# Minibinder variants against archaeal Rpo6

The target is the archaeal DNA-directed RNA polymerase subunit Rpo6.

Target sequence: MKYTRFEKARIIGARALQLSMGAPALIKIPKDVILPIDIAMLEFKEGVIPITVRRMKGKERSRSRGQL

Starting binder sequence: SIVEKLYEALAAGDLKALKKYIKMEPRIKRAFDKLAKSEDGRLLISNVKEIVEAIRKASPEDRKKIGKAALQFLYFIAEEAEEEIREQ

Structure prediction before any mutation:
């Protein structure tokens, strides 16, 4: 397992947002797939999404905006 | 309906309203309660917050599109949190 379930959701959500704002898809989109979230899920399965989440490996510290 | 209220809050970029309506939708509330218990989950919550802030700054037409995507993402999050609970 490369990503936790919630890390996967973060990647897919960020990609879906880009797609909703007009970013081109990185896959050939099947005819029956329309919603940006569904396209992003397919892109994730294909391993083509350039977005990464903070990597736990190596304990990289980057500033996060992520607290409530 | 509460789904319509969630969409309206997202499309308006209104984080205060969104937080209120999340607490009123049991499936989403339970999901966010689960997310809050882990660092990965808390980062996902903050991602939702950042999306709402981006919507607030978007054009009216973009708000509708991004708001719809955000609503779908909210229920995608709920499904992922439910799966995580079931696997425990």
């Amino acid at each position: 397992m490369k990503y936790t379930r919630f890390e996967k959701a973060r990647i897919i959500g960020a990609r879906a947002l880009q797609l909703s704002m007009g970013a081109p898809a990185l896959i050939k989109i099947p005819k029956d797939v329309i919603l940006p979230i569904d396209i992003a899920m397919l892109e994730f399965k294909e391993g083509v999404i350039p977005i990464t989440v903070r990597r736990m490996k190596g304990k990289e510290r980057s500033r996060s905006r992520g607290q409530l | 309906s509460i789904v319509e209220k969630l969409y309206e809050a997202l499309a308006a970029g209104d984080l205060k309203a969104l937080k209120k309506y999340i607490k009123m939708e049991p499936r989403i509330k339970r999901a966010f309660d689960k997310l809050a218990k882990s660092e990965d989950g808390r980062l996902l919550i903050s991602n939702v917050k950042e999306i709402v802030e981006a919507i607030r700054k978007a054009s009216p037409e973009d708000r509708k599109k991004i708001g719809k995507a955000a609503l779908q993402f909210l229920y995608f999050i709920a499904e992922e949190a439910e799966e995580e609970i079931r696997e425990q």

All structures and outcomes here are a model's predictions, plausible but untested by experiment.

## The surface around target Arg10 and the binder scaffold

The first candidate changes binder Leu44 to Tyr and ranks worse than the starting design, which remains the running best. From helix 4, the leucine rests against target Phe6, Ala9 and Arg10, whereas the tyrosine variant has no reliable placement on the target. A larger ring with a polar hydroxyl may suit this patch less well than leucine's nonpolar shape.

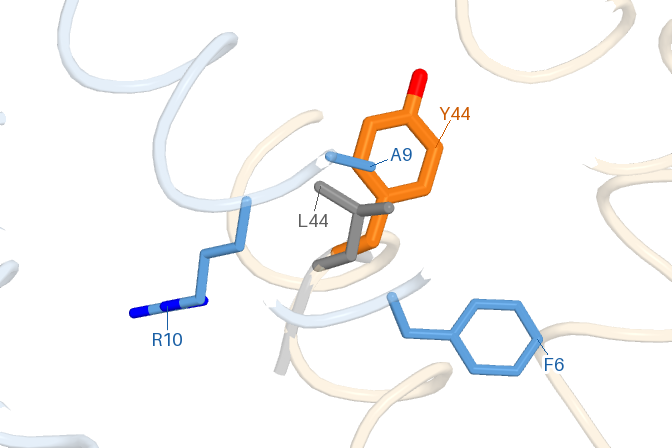
Binder Leu44 to Tyr, with the old side chain in gray, the new one in orange, and target Phe6, Ala9 and Arg10 in blue. Here and below, any dashes link polar atoms that lie close in one sampled model; only those that persist from model to model count as bonds in the text.

Mutating binder Leu43 to Ala and Ser46 to Asn, both in helix 4, gives a predicted gain. Leu43 lies against target Arg10, which the alanine only grazes, and Asn46 gives up the serine's faint contact with target Gly66. Less bulk beside the arginine might help, but the contacts do not explain the gain, and neither mutation is tested alone. Both are carried forward.

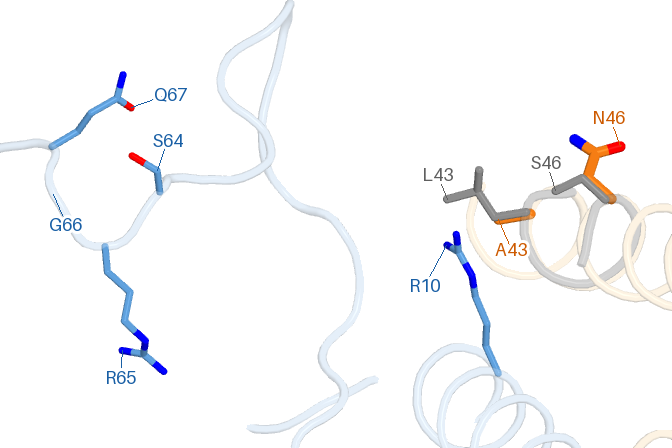
Binder Leu43 to Ala and Ser46 to Asn, with target Arg10, Ser64, Arg65, Gly66 and Gln67.

With binder Tyr7 changed to Phe, the ranking stays about the same. Neither ring at this helix 1 position keeps a contact with the target, so the hydroxyl probably matters little to the interface. The running best retains Tyr7.

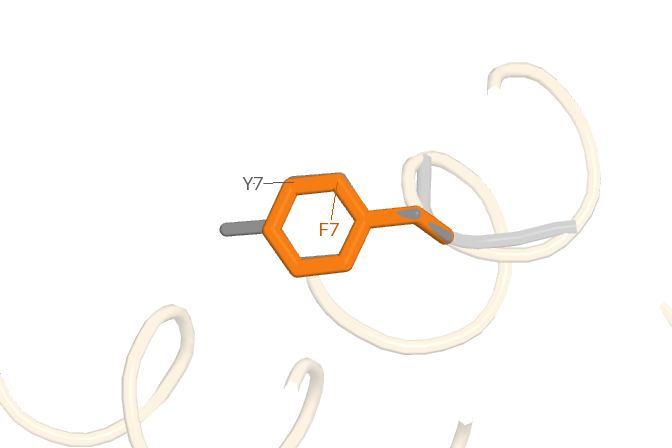
Binder Tyr7 to Phe, with the old binder laid onto the new pose and no target residue near enough to draw.

## Helix 5 and its target partners

Binder Gln72 to His is predicted to stabilize the complex. The glutamine touches target Leu35, in a loop, and Ile37, while the histidine keeps Leu35 alone. A flat ring may fit against that leucine better than a flexible amide does, even with a narrower reach. His72 joins the running best.

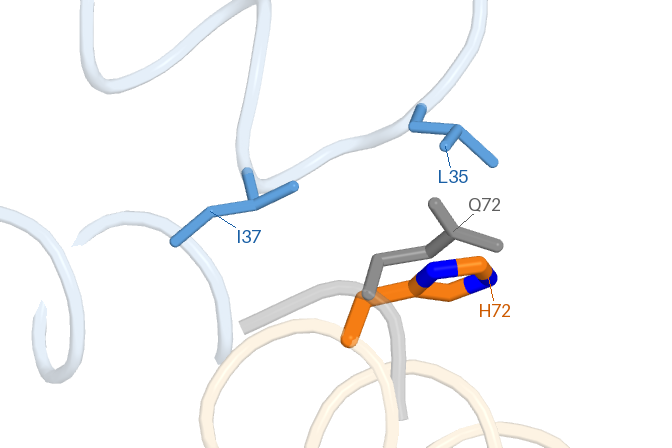
Binder Gln72 to His, with target Leu35 and Ile37.

Binder Lys34 to Gln together with Phe76 to Met brings a large predicted loss. Lys34, in helix 3, only brushes target Phe6, but Phe76 in helix 5 covers a hydrophobic patch of target Ala9, Ile12, Ile37 and Met41. The model cannot place the variant with confidence. Losing the broad aromatic ring is a plausible cause, although the pairing leaves this unproven, and neither mutation is kept.

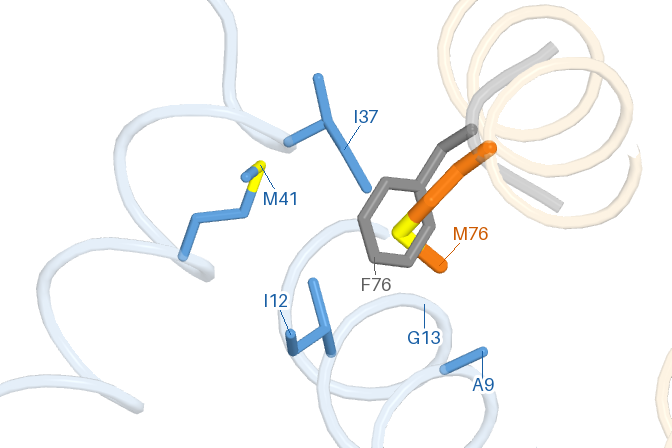
Binder Phe76 to Met, with target Ala9, Ile12, Gly13, Ile37 and Met41.

The next candidate combines binder Ile66 to Thr with Glu84 to Asp and ranks far worse. In the running best, Ile66 meets target Met21, while Glu84 lies along target Arg5 and Phe6 and forms a salt bridge with the arginine. The variant's arrangement is uncertain. Threonine adds polarity at a nonpolar contact and aspartate shortens the acid's reach, so either could contribute. Both are dropped.

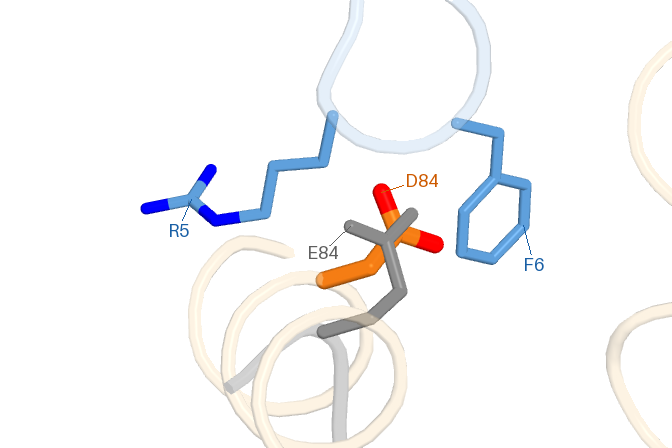
Binder Glu84 to Asp, with target Arg5 and Phe6.

When binder Glu84 alone changes to Leu, computed binding goes down sharply. No dependable complex emerges, and leucine has no charge with which to replace the salt bridge to target Arg5. This suggests that nonpolar contact is not enough here, and Glu84 stays.

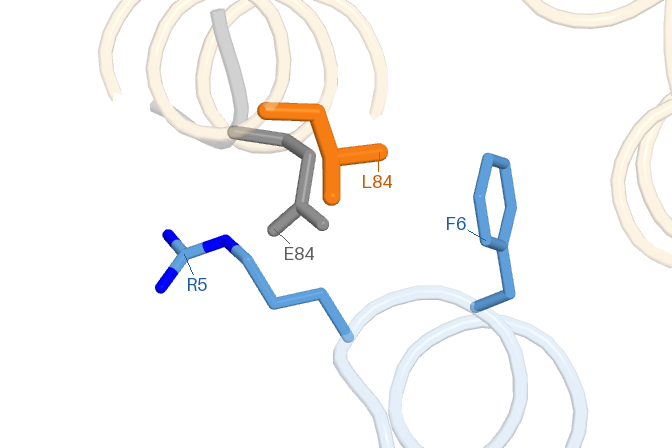
Binder Glu84 to Leu, with target Arg5 and Phe6.

Changing binder Ile66 to Leu gives a candidate that ranks better and becomes the running best. Both isomers contact target Met21, but new contacts appear elsewhere, between binder Arg42 and target Gly66 and between binder Asn47 and target Arg10. Moving the side-chain branch away from the backbone preserves hydrophobicity and generally favors a helix, which may let the binder settle more comfortably.

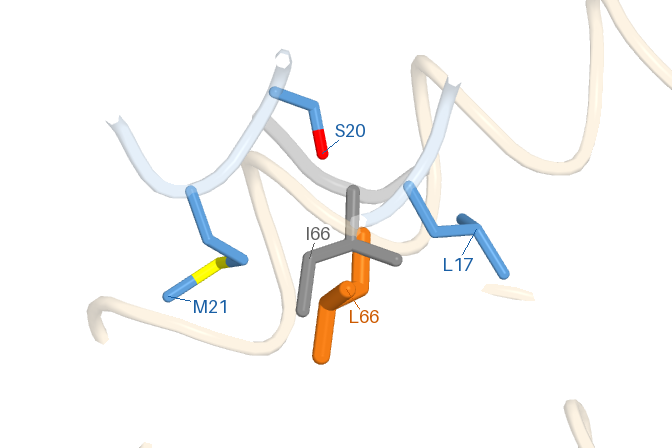
Binder Ile66 to Leu, with target Leu17, Ser20 and Met21.

## The target's nonpolar face and C-terminal tail

Binder Leu44 to Val plus His72 to Trp is predicted to destabilize the complex greatly. The original residues touch separate sites, Leu44 at target Phe6, Ala9 and Arg10, and His72 at target Leu35. The variant has no well-defined binding mode. Valine may be too short or tryptophan too bulky, and neither is carried forward.

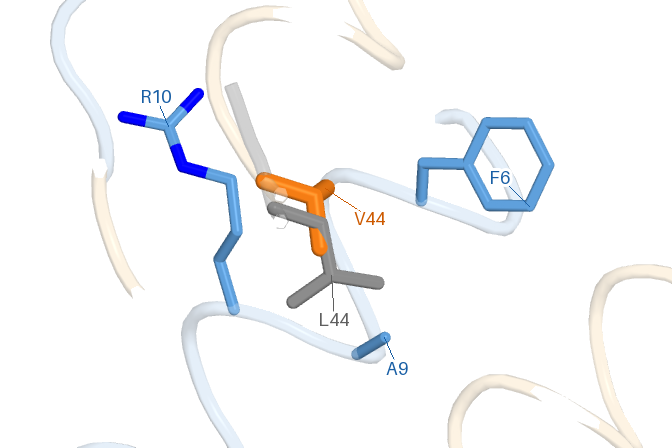
Binder Leu44 to Val, with target Phe6, Ala9 and Arg10.

For binder Ile22 to Glu, the result is a large predicted loss. This helix 2 isoleucine makes only glancing contact with target Leu68, too little to explain why the variant cannot be placed reliably. A charge here might disturb the binder's own hydrophobic packing. The running best keeps Ile22.

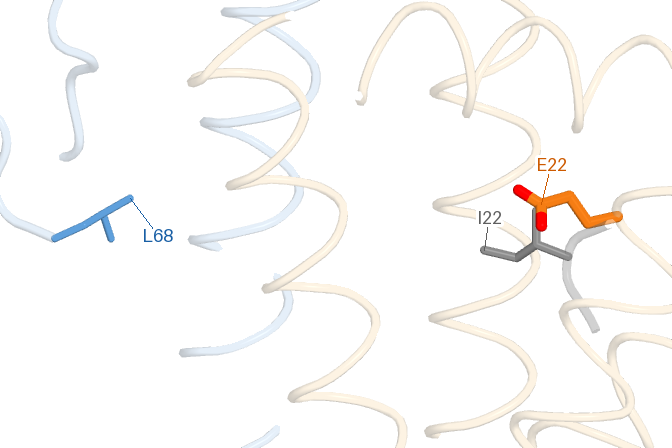
Binder Ile22 to Glu, with target Leu68.

Binder Leu15 to Pro, also in helix 2, leaves computed binding essentially level and is not adopted. The leucine's slight contact with target Leu68 disappears. Binder Lys19 and Phe32 also lose touch with Leu68, as does binder Arg42 with target Gly66. These particular contacts with the tail therefore seem to contribute little.

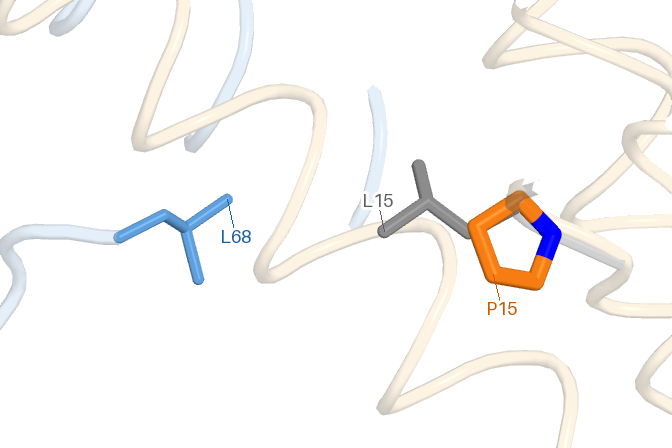
Binder Leu15 to Pro, with target Leu68.

A candidate carrying binder Ile45 to Phe and Phe73 to Leu ranks far worse. Ile45 in helix 4 normally meets target Gly66, Gln67 and Leu68, and Phe73 in helix 5 lies over target Ala9 and Gly13. Such small helical residues leave room for an aromatic ring that leucine may not replace, while added bulk at position 45 could cause crowding. With an unreliable pose and paired mutations, the cause stays open, and both are set aside.

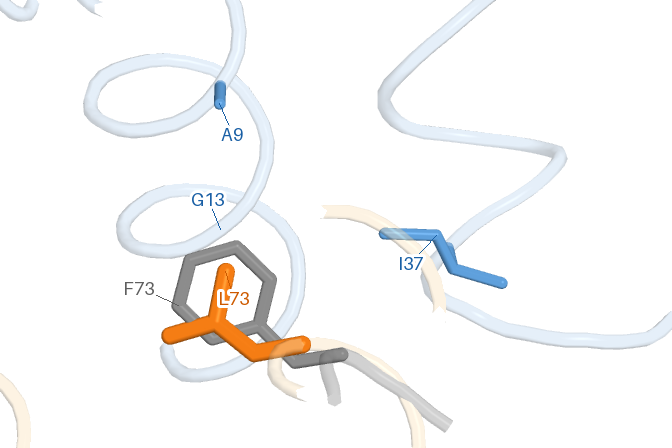
Binder Phe73 to Leu, with target Ala9, Gly13 and Ile37.

## Target Arg5, Phe6 and their surroundings

Binder Ala70 to Met with Glu84 to Gln sends computed binding steeply down. Ala70 in helix 5 just reaches target Leu17, and Glu84 contacts target Arg5 and Phe6. The model settles on no convincing complex for the variant. Glutamine keeps glutamate's length without its charge, so the loss fits a need for the Arg5 salt bridge, though methionine could also crowd its site. The running best is unchanged.

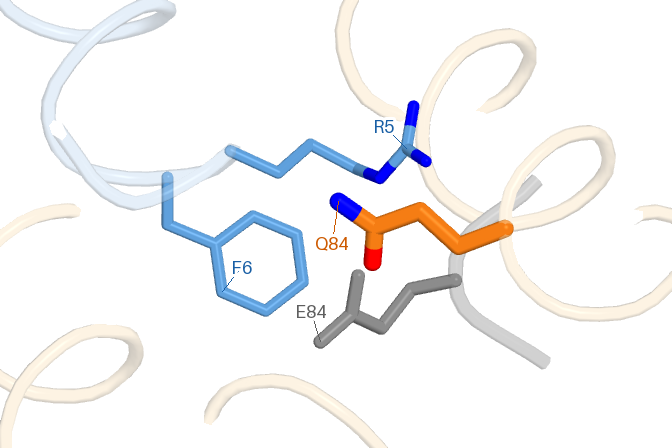
Binder Glu84 to Gln, with the variant laid onto the earlier design's pose beside target Arg5 and Phe6.

Mutating binder Ala81 to Leu is predicted to destabilize the complex severely. The alanine, in helix 5, lightly touches target Phe6, and the leucine variant cannot be positioned with any certainty. A light contact need not mean spare room, and the larger side chain may collide with the target or with binder neighbors. Ala81 stays.

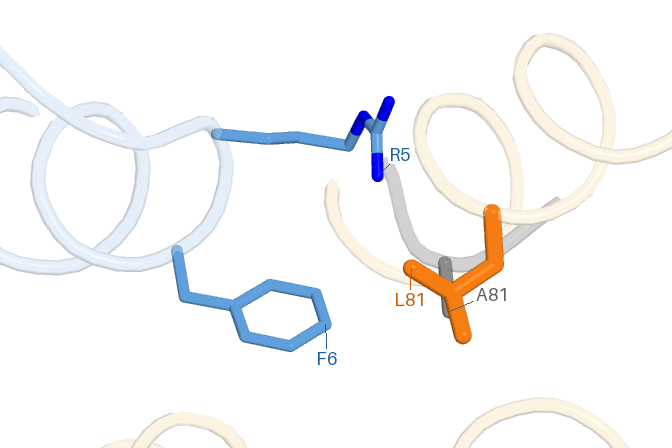
Binder Ala81 to Leu, with target Arg5 and Phe6.

Binder Asp40 to Glu, combined with His72 to Gln, ranks far worse and is not kept. In helix 4, Glu40 preserves the aspartate's hydrogen bond to target Thr4 and its contact with Phe6. It also presses against Thr4 and brings its negative charge near target Glu7. Gln72 touches target Leu35 and regains Ile37, while binder Lys19, Phe32 and Arg42 lose their tail contacts. Undoing the earlier histidine gain probably accounts for some of the loss, and charge repulsion may add to it.

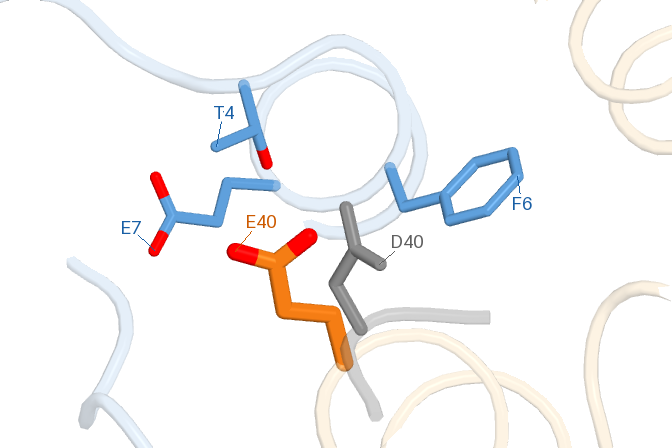
Binder Asp40 to Glu, with target Thr4, Phe6 and Glu7.

Pairing binder Leu35 to Glu with Lys49 to Ser produces a large predicted loss. The binder's Leu35, in helix 3, sits against target Phe6. Lys49, in helix 4, hydrogen-bonds to the backbone of target Gln67 and lies against Leu68. No trustworthy arrangement is found for the variant, but an acid is likely a poor partner for the phenyl ring, and serine lacks lysine's reach. Either could matter, and both are discarded.

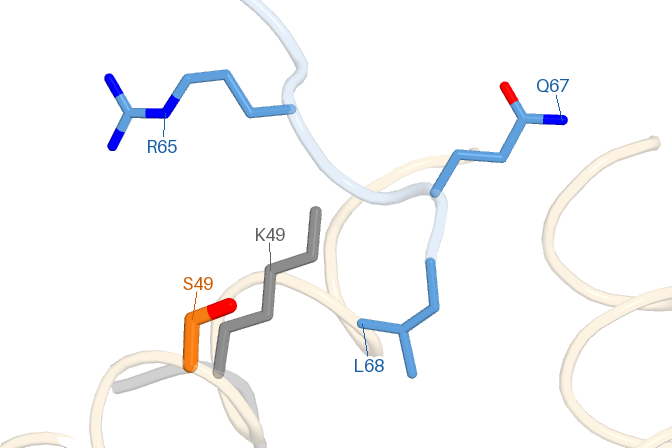
Binder Lys49 to Ser, with the variant laid onto the earlier design's pose beside target Arg65, Gln67 and Leu68.

With binder Lys34 to Phe and Ala54 to Met, computed binding goes up. Phe34 makes full contact with target Phe6, which the lysine only skims. Met54 in helix 4 just reaches target Leu17, whereas the alanine has no lasting target contact. Binder Asp40 also now leans on target Thr4 and lies near Glu7, so that like-charge approach can be tolerated. Extra nonpolar coverage plausibly explains the gain, though the mutations' shares cannot be separated. Both enter the running best.

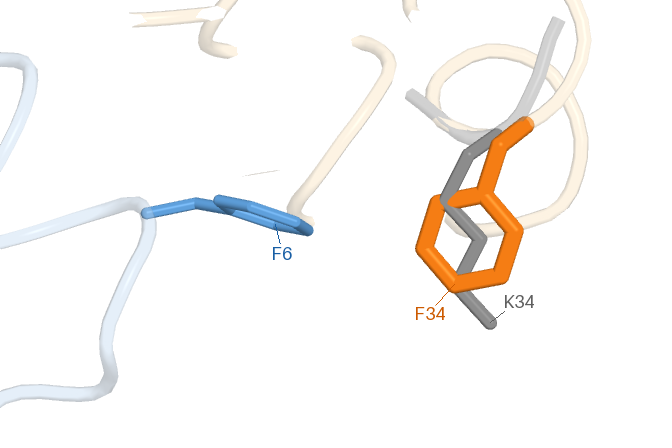
Binder Lys34 to Phe, with target Phe6.

Binder Leu44 to Glu ranks far worse, and the leucine is retained. The glutamate still touches target Phe6 and Arg10 but loses Ala9. It forms a salt bridge with Arg10, and binder Asp40 gains a backbone hydrogen bond with the same arginine. These polar additions apparently cannot repay the cost of putting a charge on a largely nonpolar patch. Along with the tyrosine and valine candidates, this suggests that both leucine's shape and its hydrophobicity matter.

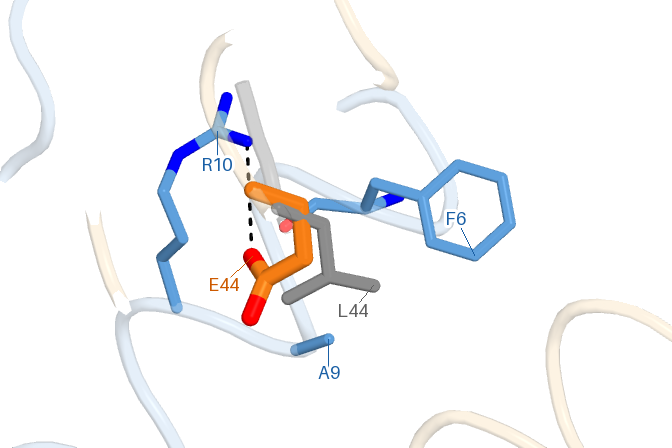
Binder Leu44 to Glu, with target Phe6, Ala9 and Arg10.

## The whole interface

The overall best design carries Lys34 to Phe, Leu43 to Ala, Ser46 to Asn, Ala54 to Met, Ile66 to Leu and Gln72 to His. It ranks far better than the start, and its interface is predicted with confidence.

Final binder sequence: SIVEKLYEALAAGDLKALKKYIKMEPRIKRAFDFLAKSEDGRALINNVKEIVEMIRKASPEDRKKLGKAALHFLYFIAEEAEEEIREQ

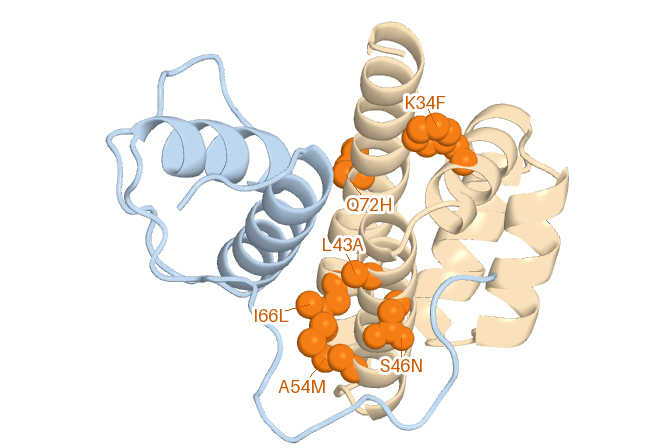
The final complex, with the target in pale blue, the binder in pale orange and the side chains that differ from the start as orange spheres.

The predictions favor a binder that covers the target's helical face with well-fitted nonpolar side chains. Binder Phe34, Leu35 and Leu44 gather around target Phe6. The aromatic rings of binder Phe73 and Phe76 cover target Ala9, Ile12, Gly13, Ile37 and Met41, although each is tested only alongside another mutation. Binder Ile51 and Leu66 extend the coverage toward target Leu17 and Met21, with leucine preferred to isoleucine at 66. Histidine is preferred to glutamine at binder position 72, against target Leu35, and the binder's Ala43 and Asn46 are favored as a pair.

Polar groups suit the edge of this surface. Binder Glu80, Glu84 and Glu87 pair with target Arg5, with the evidence for a long acidic side chain clearest at 84, and binder Asp40 hydrogen-bonds to target Thr4. The predictions argue against removing the charge at binder position 84, putting an acid at 22 or 44, and adding bulk at 44 or 81. They favor preserving the nonpolar fit at the center, even where a mutation there offers a new salt bridge.